# Mutating a minibinder against PhaE

The target is poly(3-hydroxyalkanoate) polymerase subunit PhaE.

Target sequence: MGFWDNVNDELKKAVEEGWSAVKENAKIGKLRLRTHTLHKKAEKHFAEIGGIVYESSRVPWENPLSRTEVQKLIEEIRKIEAETDALEKEIAALKQKEKPGTGK

Starting binder: MSAEEKVEAELEEALKEVIEEYKRTGDPEAGREELLKRFGAIIAKNAGAVSAESASRMMRRVFARAVIAQ

The two are predicted to dock like this:
Amino acid sequence: MGFWDNVNDELKKAVEEGWSAVKENAKIGKLRLRTHTLHKKAEKHFAEIGGIVYESSRVPWENPLSRTEVQKLIEEIRKIEAETDALEKEIAALKQKEKPGTGK
Amino acid sequence: MSAEEKVEAELEEALKEVIEEYKRTGDPEAGREELLKRFGAIIAKNAGAVSAESASRMMRRVFARAVIAQ
């Protein structure tokens, strides 16, 4: 009667309060990992563009920006930039909510 | 290691596992339900060693450490 009712009440209370804080921090960590992954992907695309441009230097009449593969890589980088901008805004919003008294 | 320290370590390990699963799934409700289940089982297994009040303090310390560690 008393022990298990008390434990159940304290368990629910502690988990409700504690999990709320922990899941917010874990969400920030997940968003940071996604951002890092996207930055690495963009670096790879930039490197691919650089390789194409270097190859094009052997053909003086060729403009590498005219190549469809370069245009596709640039478009992928633009999509990555849009997503990383949105993720950074989401992270900033979560940090405001989480630490209003520690803004130094 | 005291009985309370052992129980608190079990709670902390369970919380770490639930957090890692939450990071994979993005499902906070599943995380909450799994945590209730795991913490309840750990406390039940150690009913002779912990009071409801001491279990509450242990859980709160474990959560506080997890928040700081993130």
């Amino acid at each position: 009667m008393g022990f298990w009712d008390n434990v159940n009440d304290e368990l629910k209370k502690a988990v409700e309060e504690g999990w709320s804080a922990v899941k917010e921090n874990a969400k920030i960590g997940k968003l940071r990992l996604r951002t890092h992954t996207l930055h690495k992907k963009a670096e790879k695309h930039f490197a691919e563009i650089g390789g194409i441009v270097y190859e094009s230097s052997r053909v003086p009449w060729e403009n590498p920006l005219s190549r469809t593969e370069v245009q596709k890589l640039i478009e992928e980088i633009r999509k990555i930039e849009a997503e990383t901008d949105a993720l950074e805004k989401e992270i900033a919003a979560l940090k405001q909510k989480e630490k209003p008294g520690t803004g130094k | 290691m005291s009985a309370e320290e052992k129980v608190e370590a079990e709670l902390e390990e369970a919380l770490k596992e639930v957090i890692e699963e939450y990071k994979r799934t993005g499902d906070p409700e599943a995380g909450r339900e799994e945590l209730l289940k795991r913490f309840g089982a750990i406390i039940a297994k150690n009913a002779g060693a912990v009071s409801a009040e001491s279990a509450s303090r242990m859980m709160r310390r474990v959560f506080a450490r997890a928040v700081i560690a993130q």

Every structure and binding outcome here is predicted, not measured.

## Trial 1: Lys23Met

Lys23Met is predicted to bind more tightly than the starting design. In the binder's first helix, lysine rests against target Ala26, while methionine also reaches Lys27. An uncharged chain may make a better neighbour for that target lysine. Binder Glu12 and Leu15 also gain contact with target Leu33, and Glu12 hydrogen-bonds to target His36. This variant becomes the baseline.

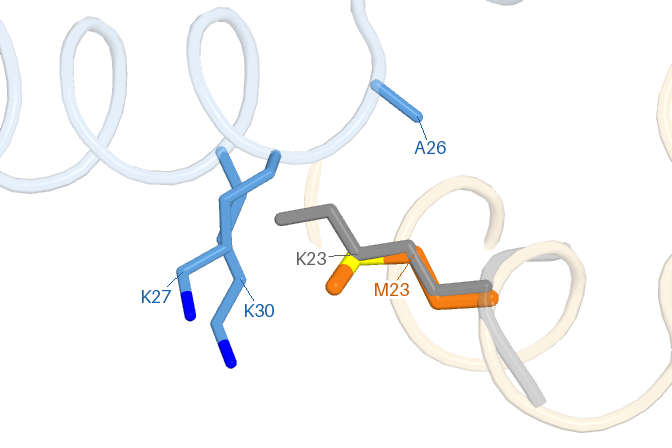
Lys23Met near target Ala26, Lys27 and Lys30, with the old binder overlaid on the new pose (old side chain gray, new orange, target blue). Only one of the repeated predictions is pictured each time, with dashes for its possible hydrogen bonds; the description keeps to bonds found in a majority of the models.

## Trial 2: Met23Lys/Phe63Leu

With Met23Lys/Phe63Leu, predicted binding deteriorates. Binder position 23 loses target Lys27, the smaller Leu63 in helix 3 loses target Val15, and binder Glu12 gives up its new contacts. Either mutation could be responsible, and neither is kept.

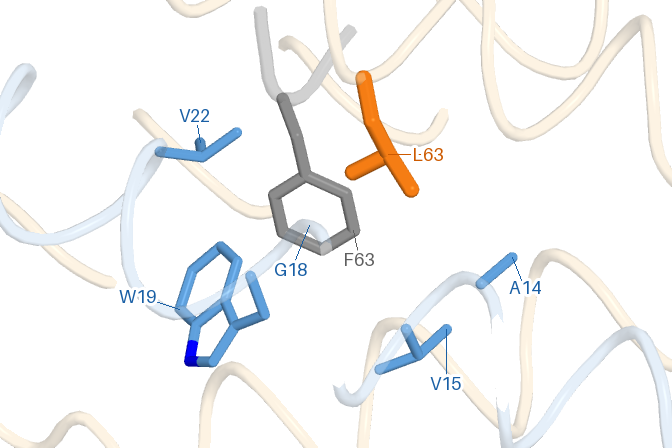
Phe63Leu near target Ala14, Val15, Gly18 and Val22.

## Trial 3: Leu35Glu/Leu36Val

Relative to the baseline, Leu35Glu/Leu36Val makes a far poorer predicted binder. These helix 2 leucines cover target Leu11, Lys12, Val15 and Trp19. The variant cannot be placed reliably, so its contacts are unknown, but a charge against this largely nonpolar surface is plausibly costly. Both leucines stay.

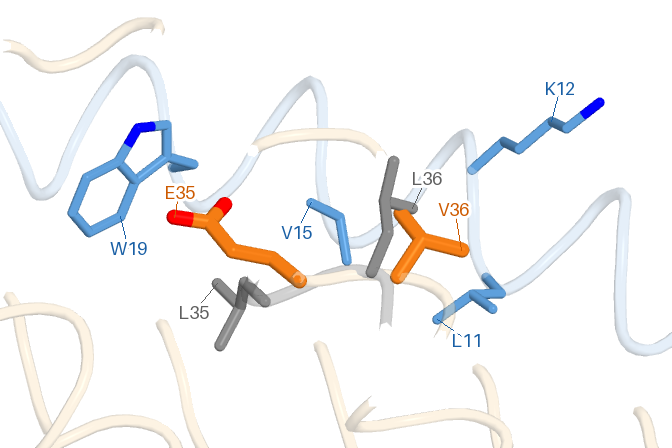
Leu35Glu/Leu36Val overlaid on the earlier pose, near target Leu11, Lys12, Val15 and Trp19.

## Trial 4: Gly40Trp/Ser56Phe

Gly40Trp/Ser56Phe is judged better in modelled binding. In helix 2, glycine only grazes target Leu11, whereas tryptophan lies against Trp4, Asn8 and Leu11. In helix 3, phenylalanine trades serine's hydrogen bond to target Glu10 for packing against Val7, Glu10 and Leu11. The rings probably bury more nonpolar surface, though their separate contributions are unknown. Both join the baseline.

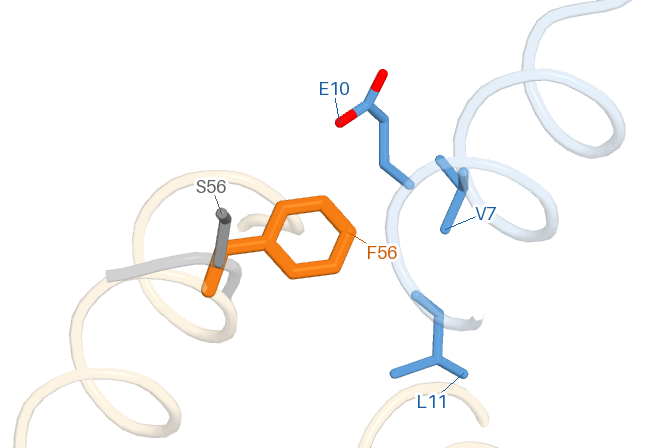
Ser56Phe beside target Val7, Glu10 and Leu11.

## Trial 5: Met23Lys/Ala52Ile

The computed affinity of Met23Lys/Ala52Ile drops sharply. In helix 3, isoleucine meets target Phe3, Trp4 and Val7, a patch alanine hardly reaches. However, binder helix 1 loses contacts with target Lys27, Leu33 and His36, which may outweigh that gain. The baseline stands.

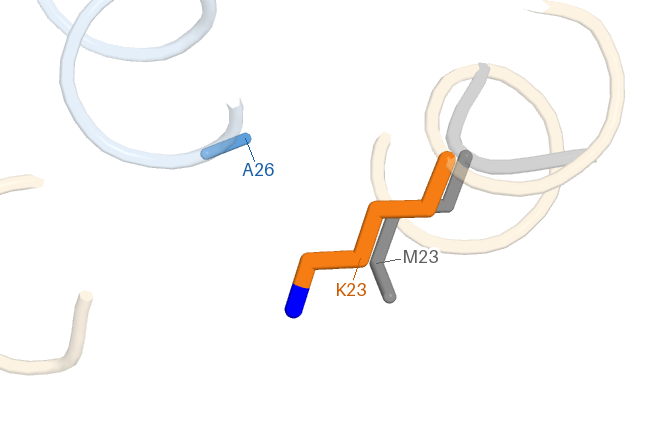
Met23Lys near target Ala26, with the old binder overlaid on the new pose.

## Trial 6: Leu15Trp/Pro28Phe

Leu15Trp/Pro28Phe produces much weaker predicted binding. In helix 1, Leu15 touches target Trp19 and Leu33; in helix 2, Pro28 touches target Lys23 and makes a backbone hydrogen bond to Trp19. Larger rings may crowd this region, but the variant has no dependable pose to confirm it. Both mutations are dropped.

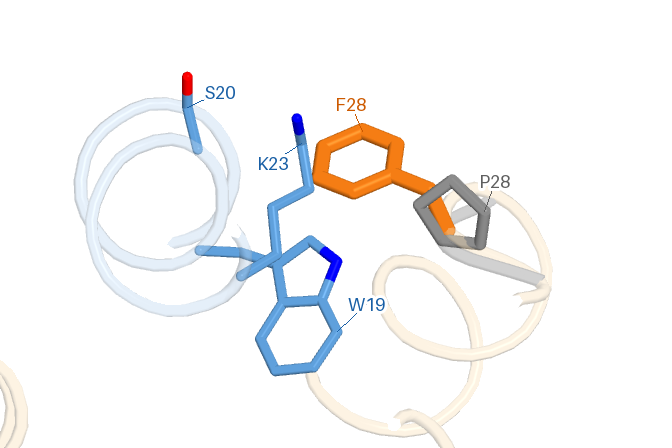
Pro28Phe overlaid on the earlier pose, near target Trp19, Ser20 and Lys23.

## Trial 7: Pro28Ala/Ala66Val

Pro28Ala/Ala66Val is expected to bind far more loosely than the baseline. Binder Ala28 preserves proline's contacts. In helix 3, Ala66 sits against target Gly29 and Leu33, while valine finds no stable contact, and binder Glu12 loses target Leu33 and His36. A branched side chain may not fit so close to the target helix. The pair is discarded.

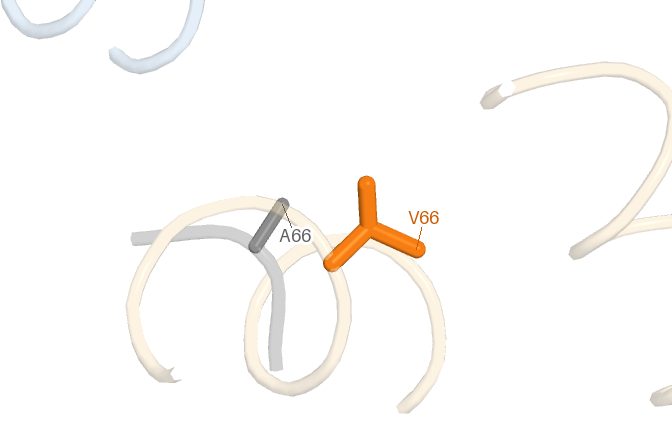
Ala66Val, with the old binder overlaid on the new pose and no target residue near enough to draw.

## Trial 8: Val67Ile

With Val67Ile, predicted binding holds steady. Either residue in helix 3 contacts target Ala21 and Val22 and makes a backbone hydrogen bond to Arg32. The extra carbon appears to add little, and valine stays.

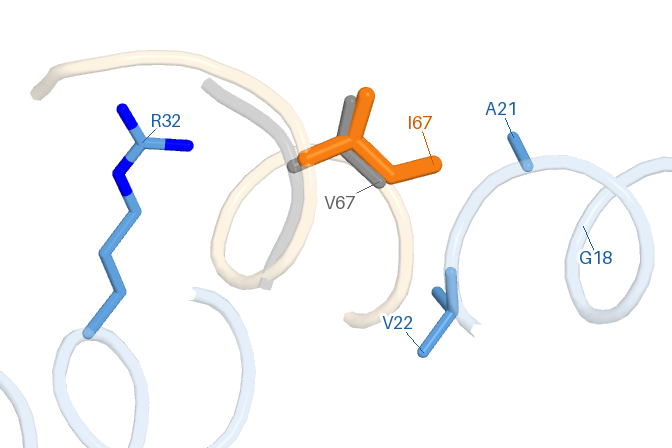
Val67Ile near target Ala21, Val22 and Arg32.

## Trial 9: Leu36Ala

Leu36Ala makes a roughly equivalent binder in the prediction. Shortening this helix 2 side chain gives up target Leu11 and Lys12 but keeps Val15. Elsewhere, binder Ile19 gains target Trp19, and binder Glu20 loses its salt bridge to target Lys30. Leucine's extra reach seems dispensable, but the baseline retains it.

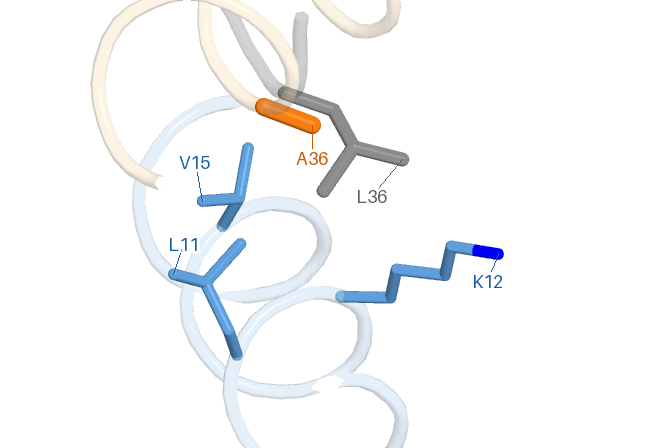
Leu36Ala beside target Leu11, Lys12 and Val15.

## Trial 10: Leu15Gln/Ala52Arg

Modelled binding for Leu15Gln/Ala52Arg is judged far worse. Binder Arg52 packs against target Val7 and forms a salt bridge with Glu10. Binder Gln15, however, leaves target Trp19 and Leu33 and only brushes Val22. Losing a hydrophobic anchor may cost more than an ion pair returns. Neither mutation is kept.

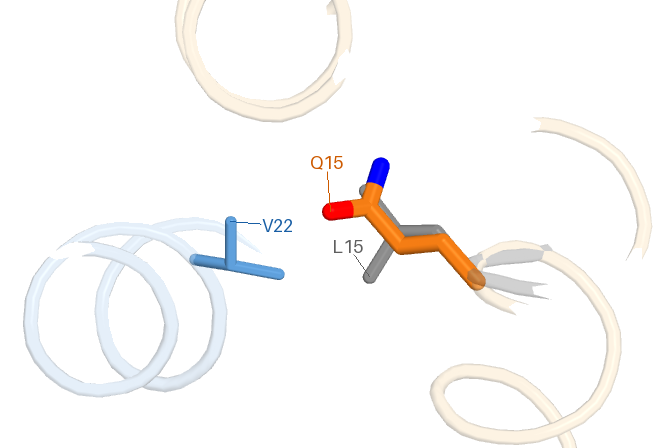
Leu15Gln near target Val22, with the old binder overlaid on the new pose.

## Trial 11: Ile19Ala/Pro28Leu

The predicted affinity of Ile19Ala/Pro28Leu falls steeply. In helix 1, Ile19 spans target Val22, Ala26 and Lys30. Alanine could leave a gap there, and leucine could crowd target Trp19 and Lys23, but the pose is too uncertain to tell. The baseline is unchanged.

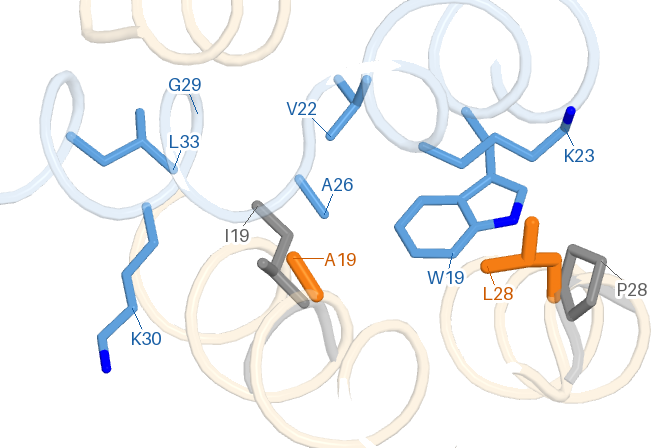
Ile19Ala/Pro28Leu overlaid on the earlier pose, near target Trp19, Val22, Lys23, Ala26 and Lys30.

## Trial 12: Met23Lys

Met23Lys alone produces far weaker computed binding. Lysine makes a backbone hydrogen bond to target Lys30 but loses methionine's packing against Ala26 and Lys27. Binder Glu12 and Leu15 again part from target Leu33, suggesting that methionine helps seat helix 1 as a whole. Methionine stays.

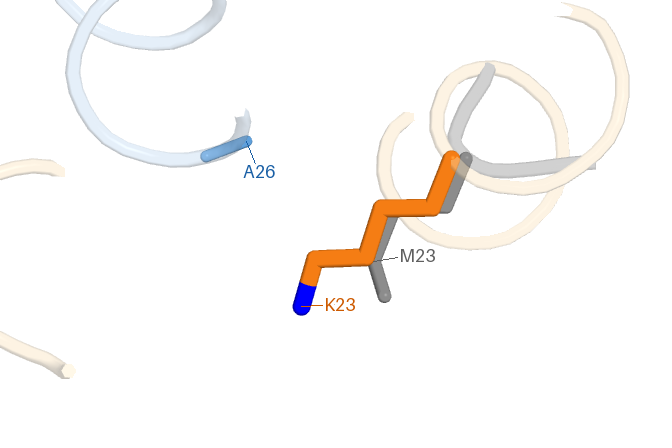
Met23Lys beside target Ala26, with the old binder overlaid on the new pose.

## Trial 13: Leu36Ile/Ala66Glu

Leu36Ile/Ala66Glu is predicted to bind much more loosely. Binder Ile36 loses target Leu11, while binder Glu66 leaves target Gly29 and Leu33 and only skims Val22. Since position 36 tolerates alanine, the larger, charged residue at 66 is the likelier cause, though it is not tested alone. Neither is adopted.

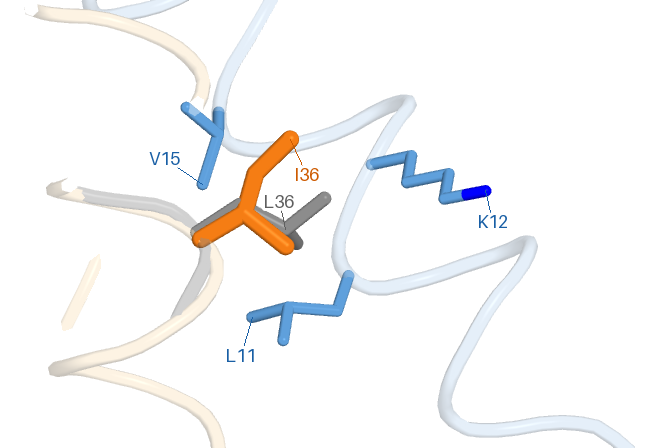
Leu36Ile near target Leu11, Lys12 and Val15, with the old binder overlaid on the new pose.

## Trial 14: Ile19Val/Tyr22Leu

With Ile19Val/Tyr22Leu, modelled binding deteriorates. Both helix 1 side chains shrink: valine exchanges target Val22 for Trp19, and leucine keeps target Trp19 and Lys23 but loses Ala26. The salt bridge from binder Glu20 to target Lys30 also disappears. Thinner packing may explain the decline, and the baseline stands.

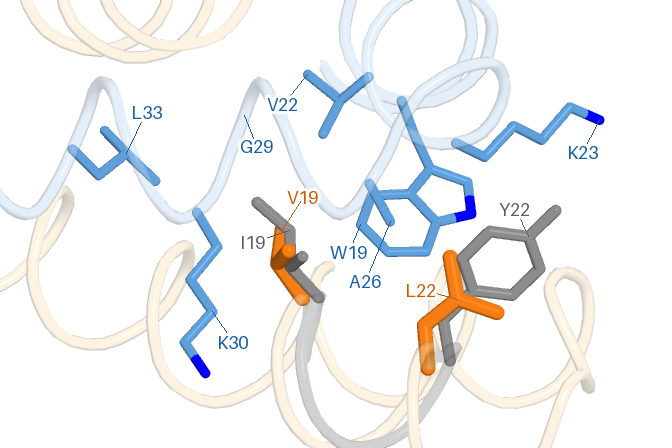
Ile19Val/Tyr22Leu near target Trp19, Val22, Lys23, Ala26 and Lys30.

## Trial 15: Ala52Val/Ala55Leu

Relative to the baseline, Ala52Val/Ala55Leu makes a better predicted binder. In helix 3, valine turns a glancing touch on target Phe3 and Val7 into nonpolar packing. Binder position 55 has no consistent target contact before or after, so contacts cannot explain any part it plays. Both mutations are carried forward.

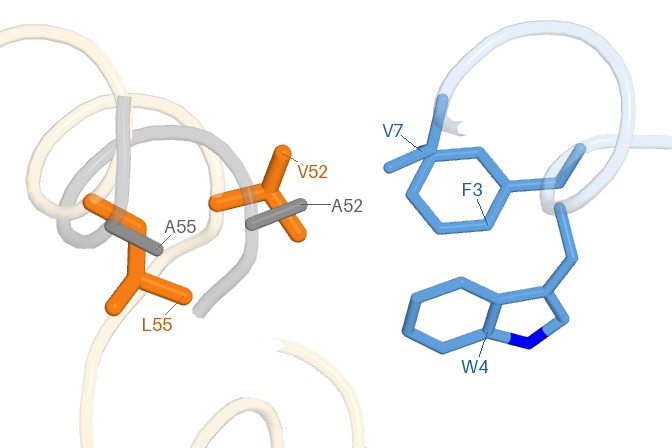
Ala52Val/Ala55Leu with target Phe3, Trp4 and Val7.

## Trial 16: Pro28Ala

Pro28Ala is judged about equivalent in predicted binding. Alanine preserves the backbone hydrogen bond to target Trp19 and the contact with Lys23, so proline's ring seems unnecessary. This points toward Ala66Val as the liability in trial 7, although the baseline has since changed. Proline stays.

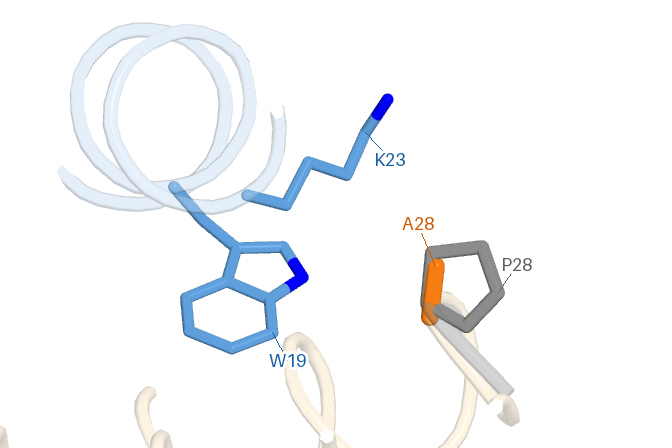
Pro28Ala beside target Trp19 and Lys23.

## The final design

The best design comes from trial 15 and carries Lys23Met/Gly40Trp/Ala52Val/Ala55Leu/Ser56Phe. It is predicted to bind far better than the start, with a confidently modelled interface.

Final binder: MSAEEKVEAELEEALKEVIEEYMRTGDPEAGREELLKRFWAIIAKNAGAVSVESLFRMMRRVFARAVIAQ

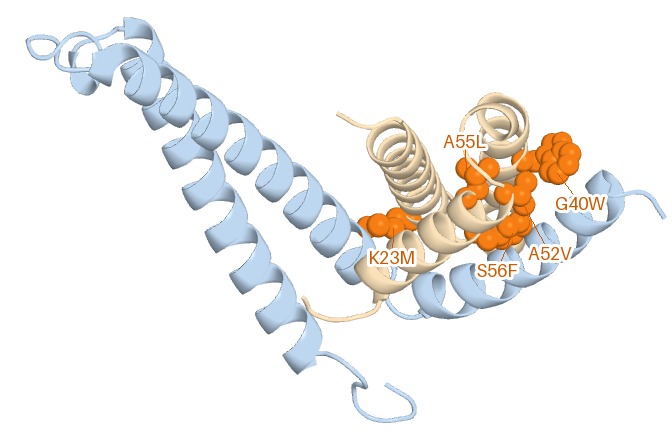
The final complex, with the target pale blue, the binder pale orange and the changed side chains as orange spheres.

## What PhaE wants from a binder

The predictions favor nonpolar coverage along the target's helical surface from Phe3 to Leu33. Around target Phe3, Val7 and Leu11, they favor the binder's aromatic Trp40 and Phe56 and its compact Val52, the last tested only alongside Leu55. Around target Trp19 through Leu33, they favor substantial hydrophobic or aromatic side chains at binder Leu15, Ile19, Tyr22, Met23, Leu35 and Phe63. Only methionine's advantage is isolated by single mutations. A small residue appears to suit binder position 66, facing target Gly29, and the hydrogen bond from binder Glu12 to target His36 accompanies the better designs.

The predictions argue against lysine at binder position 23. Paired mutations also caution against polar residues at 15 or 35, large rings at 15 or 28, shorter side chains at 19 and 22, and bulk or charge at 66. Alanine at 28 or 36 and isoleucine at 67 are each tolerated, with no predicted gain.